Side-chain substitutions in a minibinder against a putative pre-16S rRNA nuclease

The target is a putative pre-16S rRNA nuclease from Thermaceae, or possibly one domain of it.

Target sequence: MRVGALDVGEARIGLAVGEEGVPLASGRGYLVRKTLEEDVEALLDFVRREGLGKLVVGLPLRTDLKESAQAGKVLPLVEALRARGVEVELWDERFTTKLAQERLKHAPKRLRRDKGKLDELAAVVLLEDYLARGI

Starting binder sequence: QRRKVYIIYLRQNPKSKKKGKKMDFTLSFMKVGGRGSTTKKLKDIKSEKEAIKVAKKVAKEKLKDIKKYKLVVAAFEDDDGLEHFILTITDKQ

Co-folded model of the target and the binder:
Amino acid sequence: MRVGALDVGEARIGLAVGEEGVPLASGRGYLVRKTLEEDVEALLDFVRREGLGKLVVGLPLRTDLKESAQAGKVLPLVEALRARGVEVELWDERFTTKLAQERLKHAPKRLRRDKGKLDELAAVVLLEDYLARGI
Amino acid sequence: QRRKVYIIYLRQNPKSKKKGKKMDFTLSFMKVGGRGSTTKKLKDIKSEKEAIKVAKKVAKEKLKDIKKYKLVVAAFEDDDGLEHFILTITDKQ
Repeated sequence: MRVGALDVGEARIGLAVGEEGVPLASGRGYLVRKTLEEDVEALLDFVRREGLGKLVVGLPLRTDLKESAQAGKVLPLVEALRARGVEVELWDERFTTKLAQERLKHAPKRLRRDKGKLDELAAVVLLEDYLARGI
Repeated sequence: QRRKVYIIYLRQNPKSKKKGKKMDFTLSFMKVGGRGSTTKKLKDIKSEKEAIKVAKKVAKEKLKDIKKYKLVVAAFEDDDGLEHFILTITDKQ
């Protein structure tokens, strides 16, 4: 089954794809966030275009107010996608975001400043963590 | 190795914004690393305290031995002025 992953932020949604049973994921860029309805339509197109059976969506599970506000940017989107028939699985992203940042730590300054690239990489790391859950 | 984590998410119904001081919510109960959610409608909620109290009651109904979990509550207002509450329920391990 093909699986997608979302790293949902305030301004952008990082995208990745992979397949169950394979612990490697491929980046698919990012979406610039607009209205909830527009974001949902873009993600439905992503699901159809990539032939995805499931979306894995990172959820910040820390307890401070900033992390809770970030969950607020994620949960409405998740509920809207589920209402449109998309299978969505929430995944703990506490360690994957740090790993994504570490992968870019030694990159050229231009790439470290590319917020869209960081979002895409975060989705890749999240999906690889998810795909490795059964191994 | 991974902790059990559950979410109770309350989202204010847009239509209840027109009802004045009382709020209606959709409550969703979700397991992180699991599939699906269960939902219920909450009507005529009078305050944040009442919303949180209802969410905690749902947690007790859904989970055996609530004492083994840490409960953290967050609240925020979205760009449309609607209230959201998130109860994060984490195994104390």

All structures and effects on binding described here are computed predictions, not measurements.

What should we expect from isoleucine in place of Thr88, on the binder's fifth strand? Binding is predicted to strengthen. Threonine only grazes the target's Leu61, whereas isoleucine rests against both Leu61 and Ser68, although the binder's Val72 loses contact with the target's Thr63. Isoleucine keeps the branched shape that suits a strand, and its nonpolar surface probably fits this patch better than a hydroxyl. This variant becomes the template, the design on which further substitutions are made.

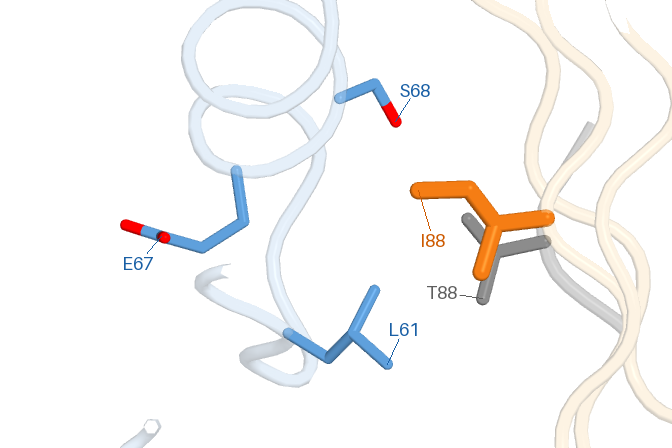
Isoleucine in place of Thr88, with the old side chain in gray, the new one in orange and the target's Leu61, Glu67 and Ser68 in blue. Each close-up shows one of several predicted models, with close polar atoms joined by dashes; the text counts only contacts that most of the models share.

Which way does binding move with lysine in place of Arg3, in a binder loop? The prediction shows no real shift. Arginine sits near the target's Arg94, another positive charge, while lysine makes no lasting contact, and the binder's Lys70 now meets the target's Thr63. Easing that repulsion seems to gain little, and the template is unchanged.

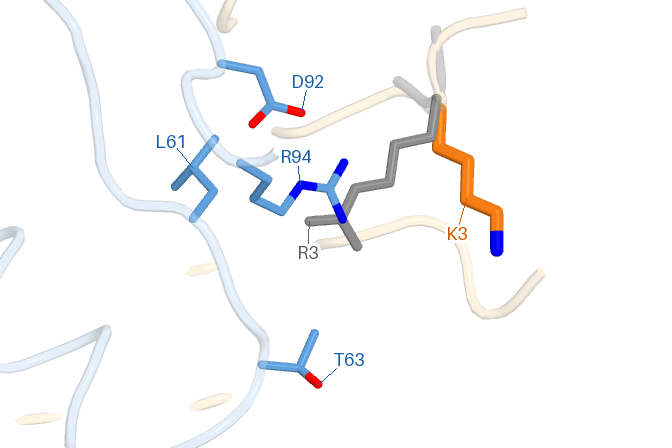
Lysine in place of Arg3, with the target's Leu61, Thr63, Asp92 and Arg94.

Is isoleucine in place of Arg11, on the binder's first strand, a favorable change? No, it is predicted to be unfavorable. Arginine forms a salt bridge with Glu79 on a target helix, and the variant cannot be placed reliably on the target. Losing the charge pair is the likely cause, so the template keeps arginine.

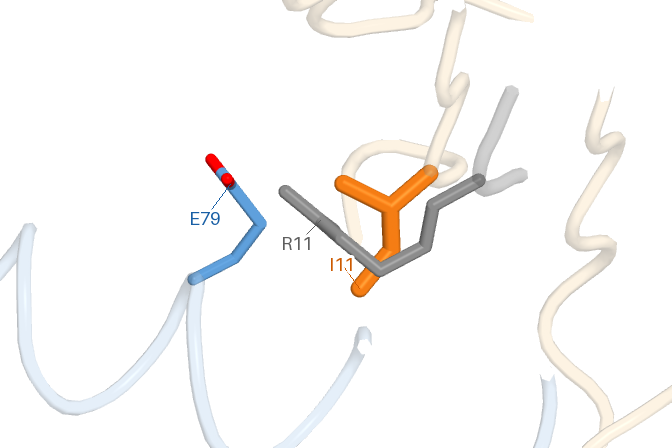
Isoleucine in place of Arg11, with the target's Glu79.

Is there any benefit from leucine in place of Ala74, on the binder's fourth strand? None: it is a large predicted liability. Alanine's methyl group sits against the target's Ser68, and with leucine no convincing bound arrangement emerges. The strand probably lies too close to the target helix to admit a bigger side chain. Alanine stays.

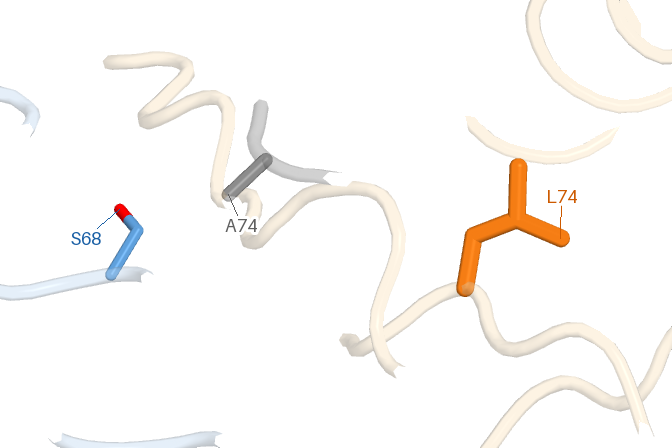
Leucine in place of Ala74, laid onto the template's pose beside the target's Ser68.

Would phenylalanine in place of Val73, on the same strand, make the binder worse or better? Neither, according to the prediction. Both side chains only brush the target's Leu65, so the ring seems to find little extra surface to cover. The binder's Val72 regains its contact with the target's Thr63, to no evident advantage, and the template keeps valine.

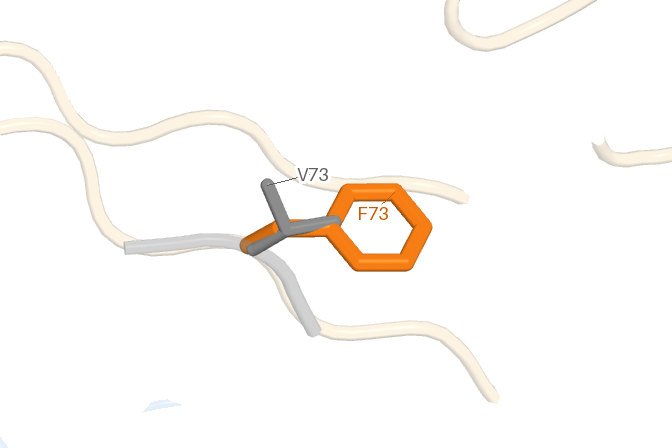
Phenylalanine in place of Val73, with no target residue close enough to draw.

What happens when the binder carries glutamate in place of Met30, on its second strand? Predicted binding deteriorates. Methionine lies against the target's Leu75 and Leu90. Glutamate keeps the Leu90 contact and forms a salt bridge with the target's Arg82, but gives up Leu75 and brings a negative charge near the target's Glu79. Those costs apparently outweigh both the bridge and the new contacts made by the binder's Arg3 and Phe76. The substitution is dropped.

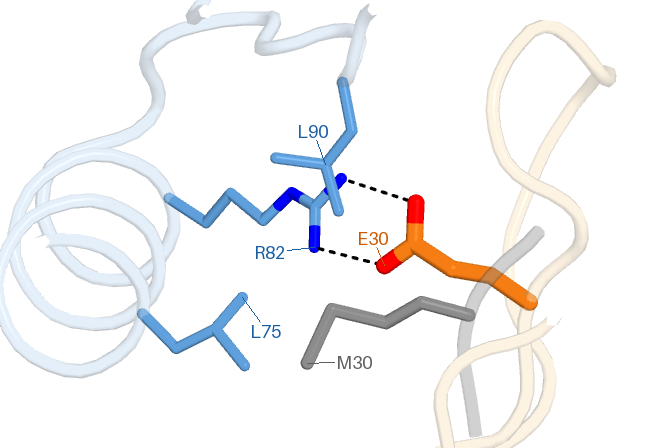
Glutamate in place of Met30, with the target's Leu75, Arg82 and Leu90.

What would tyrosine in place of Val73 do to the binder's affinity, if anything? Next to nothing is predicted. Valine skims the target's Leu65, and tyrosine skims Leu65 and Ser68 without settling against either. This position appears peripheral to the interface, and the template stays as it is.

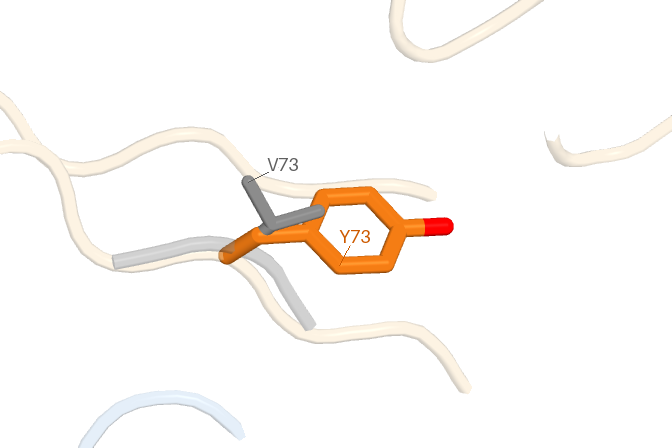
Tyrosine in place of Val73, with no target residue near enough to show.

In which direction does leucine in place of Phe76, on the binder's fourth strand, take binding? Sharply downward, in the prediction. Phenylalanine lies over the target's Gly72, where the lack of a side chain exposes the helix backbone. The leucine variant has no dependable position on the target, perhaps because a branched side chain cannot cover that surface as a flat ring does. Phenylalanine is retained.

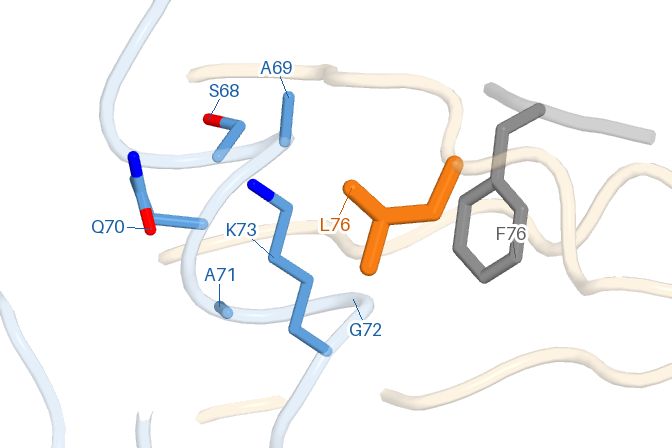
Leucine in place of Phe76, laid onto the template's pose beside the target's Ser68 through Lys73.

Does asparagine in place of Tyr9, on the binder's first strand, favor binding? No, it is predicted to be strongly unfavorable. Tyrosine spans the target's Leu75, Pro76 and Glu79, and with asparagine the modelled complex becomes uncertain. A short polar amide probably cannot cover the same stretch of helix, so tyrosine stays.

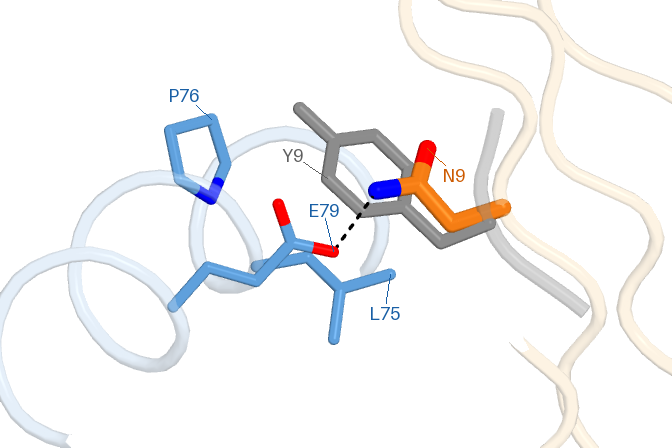
Asparagine in place of Tyr9, with the target's Leu75, Pro76 and Glu79.

Does the binder gain anything from lysine in place of Arg11? The prediction shows neither benefit nor harm. Lysine preserves the salt bridge to the target's Glu79, suggesting that positive charge is what counts here. Elsewhere, the binder's Met30 picks up the target's Arg82, while the binder's Arg35 loses its bridge to the target's Glu87. The template keeps arginine.

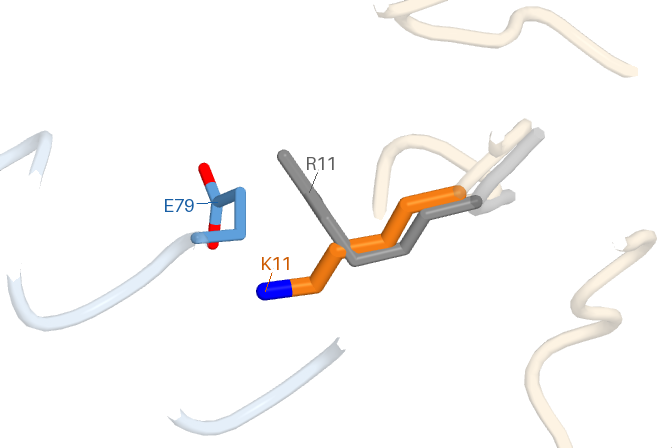
Lysine in place of Arg11, with the target's Glu79.

Would the binder fare better or worse with lysine in place of Tyr9? Predicted binding is far worse. The ring's contacts with the target's Leu75, Pro76 and Glu79 give way to a complex that cannot be modelled with confidence. Lysine could in principle pair with Glu79, but a thin, flexible chain seems a poor replacement for a broad ring. It is not carried forward.

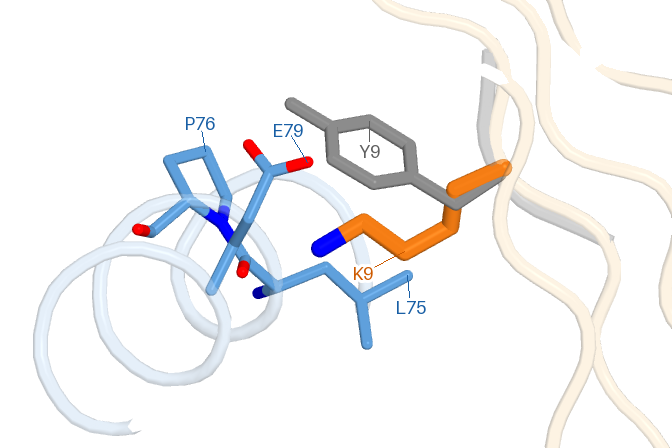
Lysine in place of Tyr9, laid onto the template's pose beside the target's Leu75, Pro76 and Glu79.

What becomes of binding with valine in place of the binder's Ile88? It is expected to stay level. Valine keeps isoleucine's contact with the target's Ser68 but no longer rests on Leu61. Since valine is about the size of the original threonine, nonpolar character may matter more here than reach. Isoleucine remains in the template.

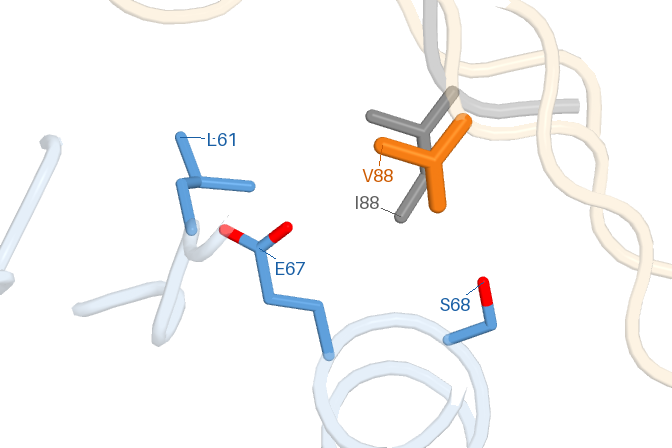
Valine in place of Ile88, with the target's Leu61, Glu67 and Ser68.

What effect should histidine in place of the binder's Phe76 have? Predicted binding hardly changes. Where phenylalanine presses on the target's Gly72, histidine only lightly touches Gly72 and Lys73, and the binder's Ile86 loses contact with the target's Ala71. Set beside the leucine trial, this suggests that a flat aromatic ring matters more than hydrophobicity, though the contacts alone do not show why. The template is unchanged.

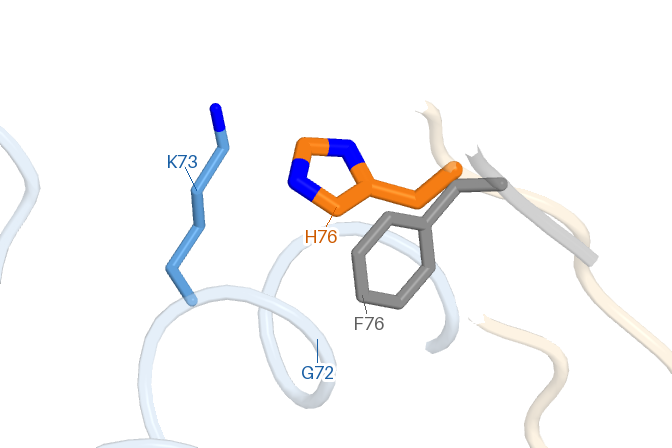
Histidine in place of Phe76, with the target's Gly72 and Lys73.

Which way does binding go with glutamate in place of Thr90, on the binder's fifth strand? Upward: it is predicted to improve. Threonine has no consistent partner, while the longer, negatively charged glutamate forms a salt bridge with Arg94 in a target loop. Unlike glutamate at binder position 30, it sacrifices no packing, which may be why this bridge pays off. The variant becomes the template, carrying Ile88 and Glu90.

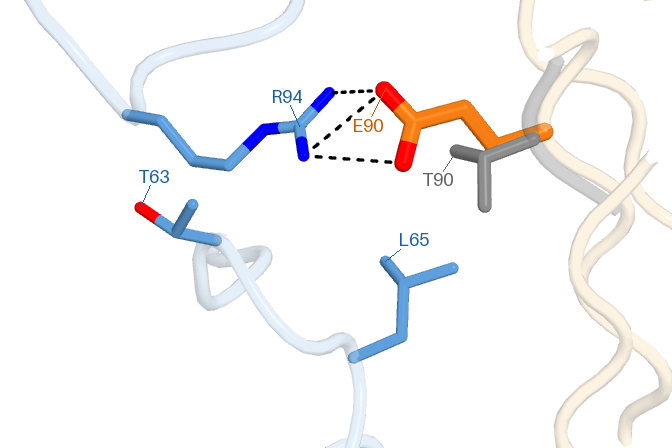
Glutamate in place of Thr90, with the target's Thr63, Leu65 and Arg94.

Is histidine in place of the binder's Tyr9 a favorable substitution? No, the predicted loss is large. Tyrosine covers the target's Leu75, Pro76 and Glu79, and the histidine variant finds no trustworthy fit. The smaller, more polar ring that serves at binder position 76 apparently offers too little nonpolar surface here. Tyrosine is kept.

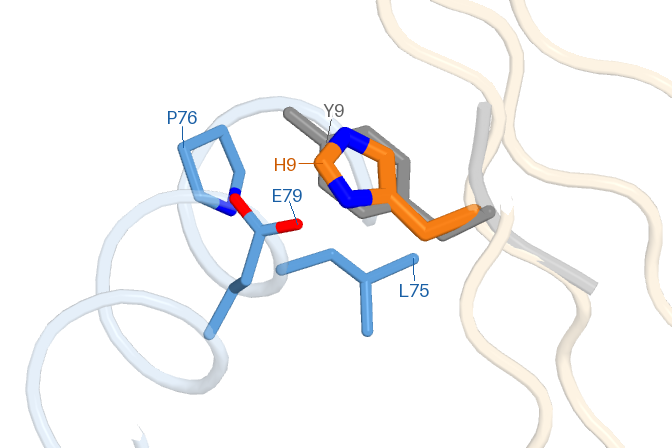
Histidine in place of Tyr9, laid onto the template's pose beside the target's Leu75, Pro76 and Glu79.

Is anything gained from aspartate in place of the binder's Arg11? Nothing: it is predicted to be a severe liability. Arginine both leans on the target's Glu79 and pairs with its charge, whereas aspartate leaves the binder's placement unresolved. The drop is larger than with isoleucine, plausibly because reversing the charge adds repulsion to the lost attraction. Arginine stays.

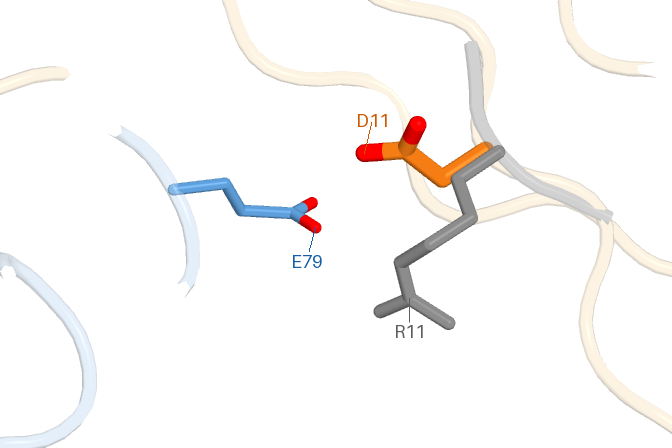
Aspartate in place of Arg11, laid onto the template's pose beside the target's Glu79.

Would proline in place of Arg3 make this binder worse or better? Far better, by the prediction. Arginine's close approach to the target's Arg94 is gone, and proline sits against the target's Phe95. The binder's Val32 also gains contact with the target's Leu59. Because lysine eased the repulsion without helping, albeit in an earlier template, the gain probably owes more to the new packing or to a stiffer loop. Pro3 joins the template.

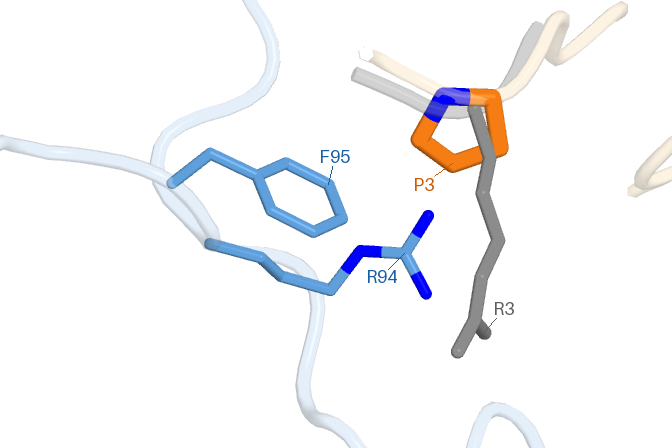
Proline in place of Arg3, with the target's Arg94 and Phe95.

What happens when this new template carries histidine in place of Tyr9? Predicted binding again deteriorates steeply. Without tyrosine across the target's Leu75, Pro76 and Glu79, there is no reliable model of the complex. The gain from Pro3 seems unable to make up for that loss, and the template keeps tyrosine.

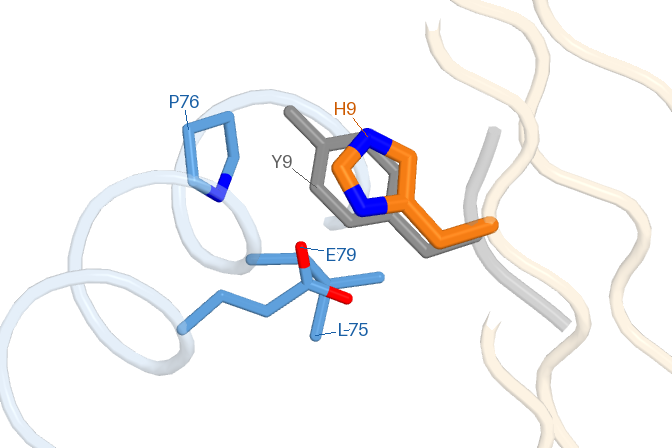
Histidine in place of Tyr9, with the target's Leu75, Pro76 and Glu79.

What should we expect from tryptophan in place of the binder's Glu90? Binding is predicted to weaken greatly. The salt bridge to the target's Arg94 disappears, tryptophan finds no stable contact, and the binder's Ile88 comes away from the target's Ser68. Beyond removing the charge, the bulky ring may disturb its neighbor's packing. Glutamate is retained.

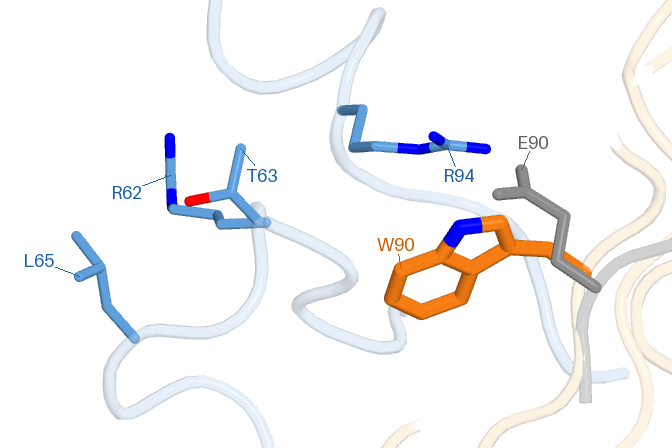
Tryptophan in place of Glu90, with the target's Arg62, Thr63, Leu65 and Arg94.

The best design of the series carries proline in place of Arg3, isoleucine in place of Thr88 and glutamate in place of Thr90. Its predicted binding is far better than that of the starting design, and its interface is modelled with confidence.

Final binder sequence: QRPKVYIIYLRQNPKSKKKGKKMDFTLSFMKVGGRGSTTKKLKDIKSEKEAIKVAKKVAKEKLKDIKKYKLVVAAFEDDDGLEHFILIIEDKQ

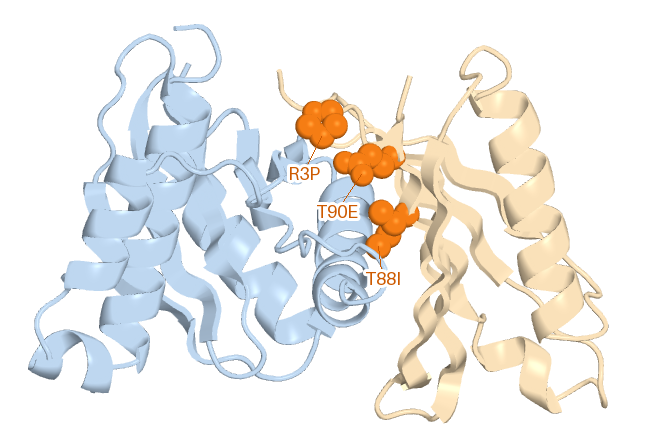
The whole final complex, with the target in pale blue, the binder in pale orange and the side chains that differ from the start as orange spheres.

Against this target, the predictions favor a binder that closely fits the helical surface from Ser68 to Glu79. That means the broad ring of Tyr9 across the target's Leu75, Pro76 and Glu79, a flat ring such as phenylalanine or histidine at binder position 76 over the target's Gly72, and a small side chain at binder position 74. Nonpolar packing is preferred nearby, with Met30 on the target's Leu75 and isoleucine or valine at binder position 88 against the target's Ser68. Beyond those, the predictions favor arginine or lysine at binder position 11 for the target's Glu79, glutamate at position 90 for its Arg94, and proline at position 3 for its Phe95. The binder's Arg2, Val32 and Gly33 also engage the target strand from Leu90 to Asp92, Gly33 through a backbone hydrogen bond, though no trial tests them.

The binder substitutions that the predictions disfavor are smaller or charged replacements for Tyr9, leucine at position 74 or 76, an acidic side chain at position 11 or 30 near the target's Glu79, and a hydrophobic side chain in place of the charge at position 11 or 90. A larger ring at binder position 73, which hardly reaches the target, is expected to add nothing.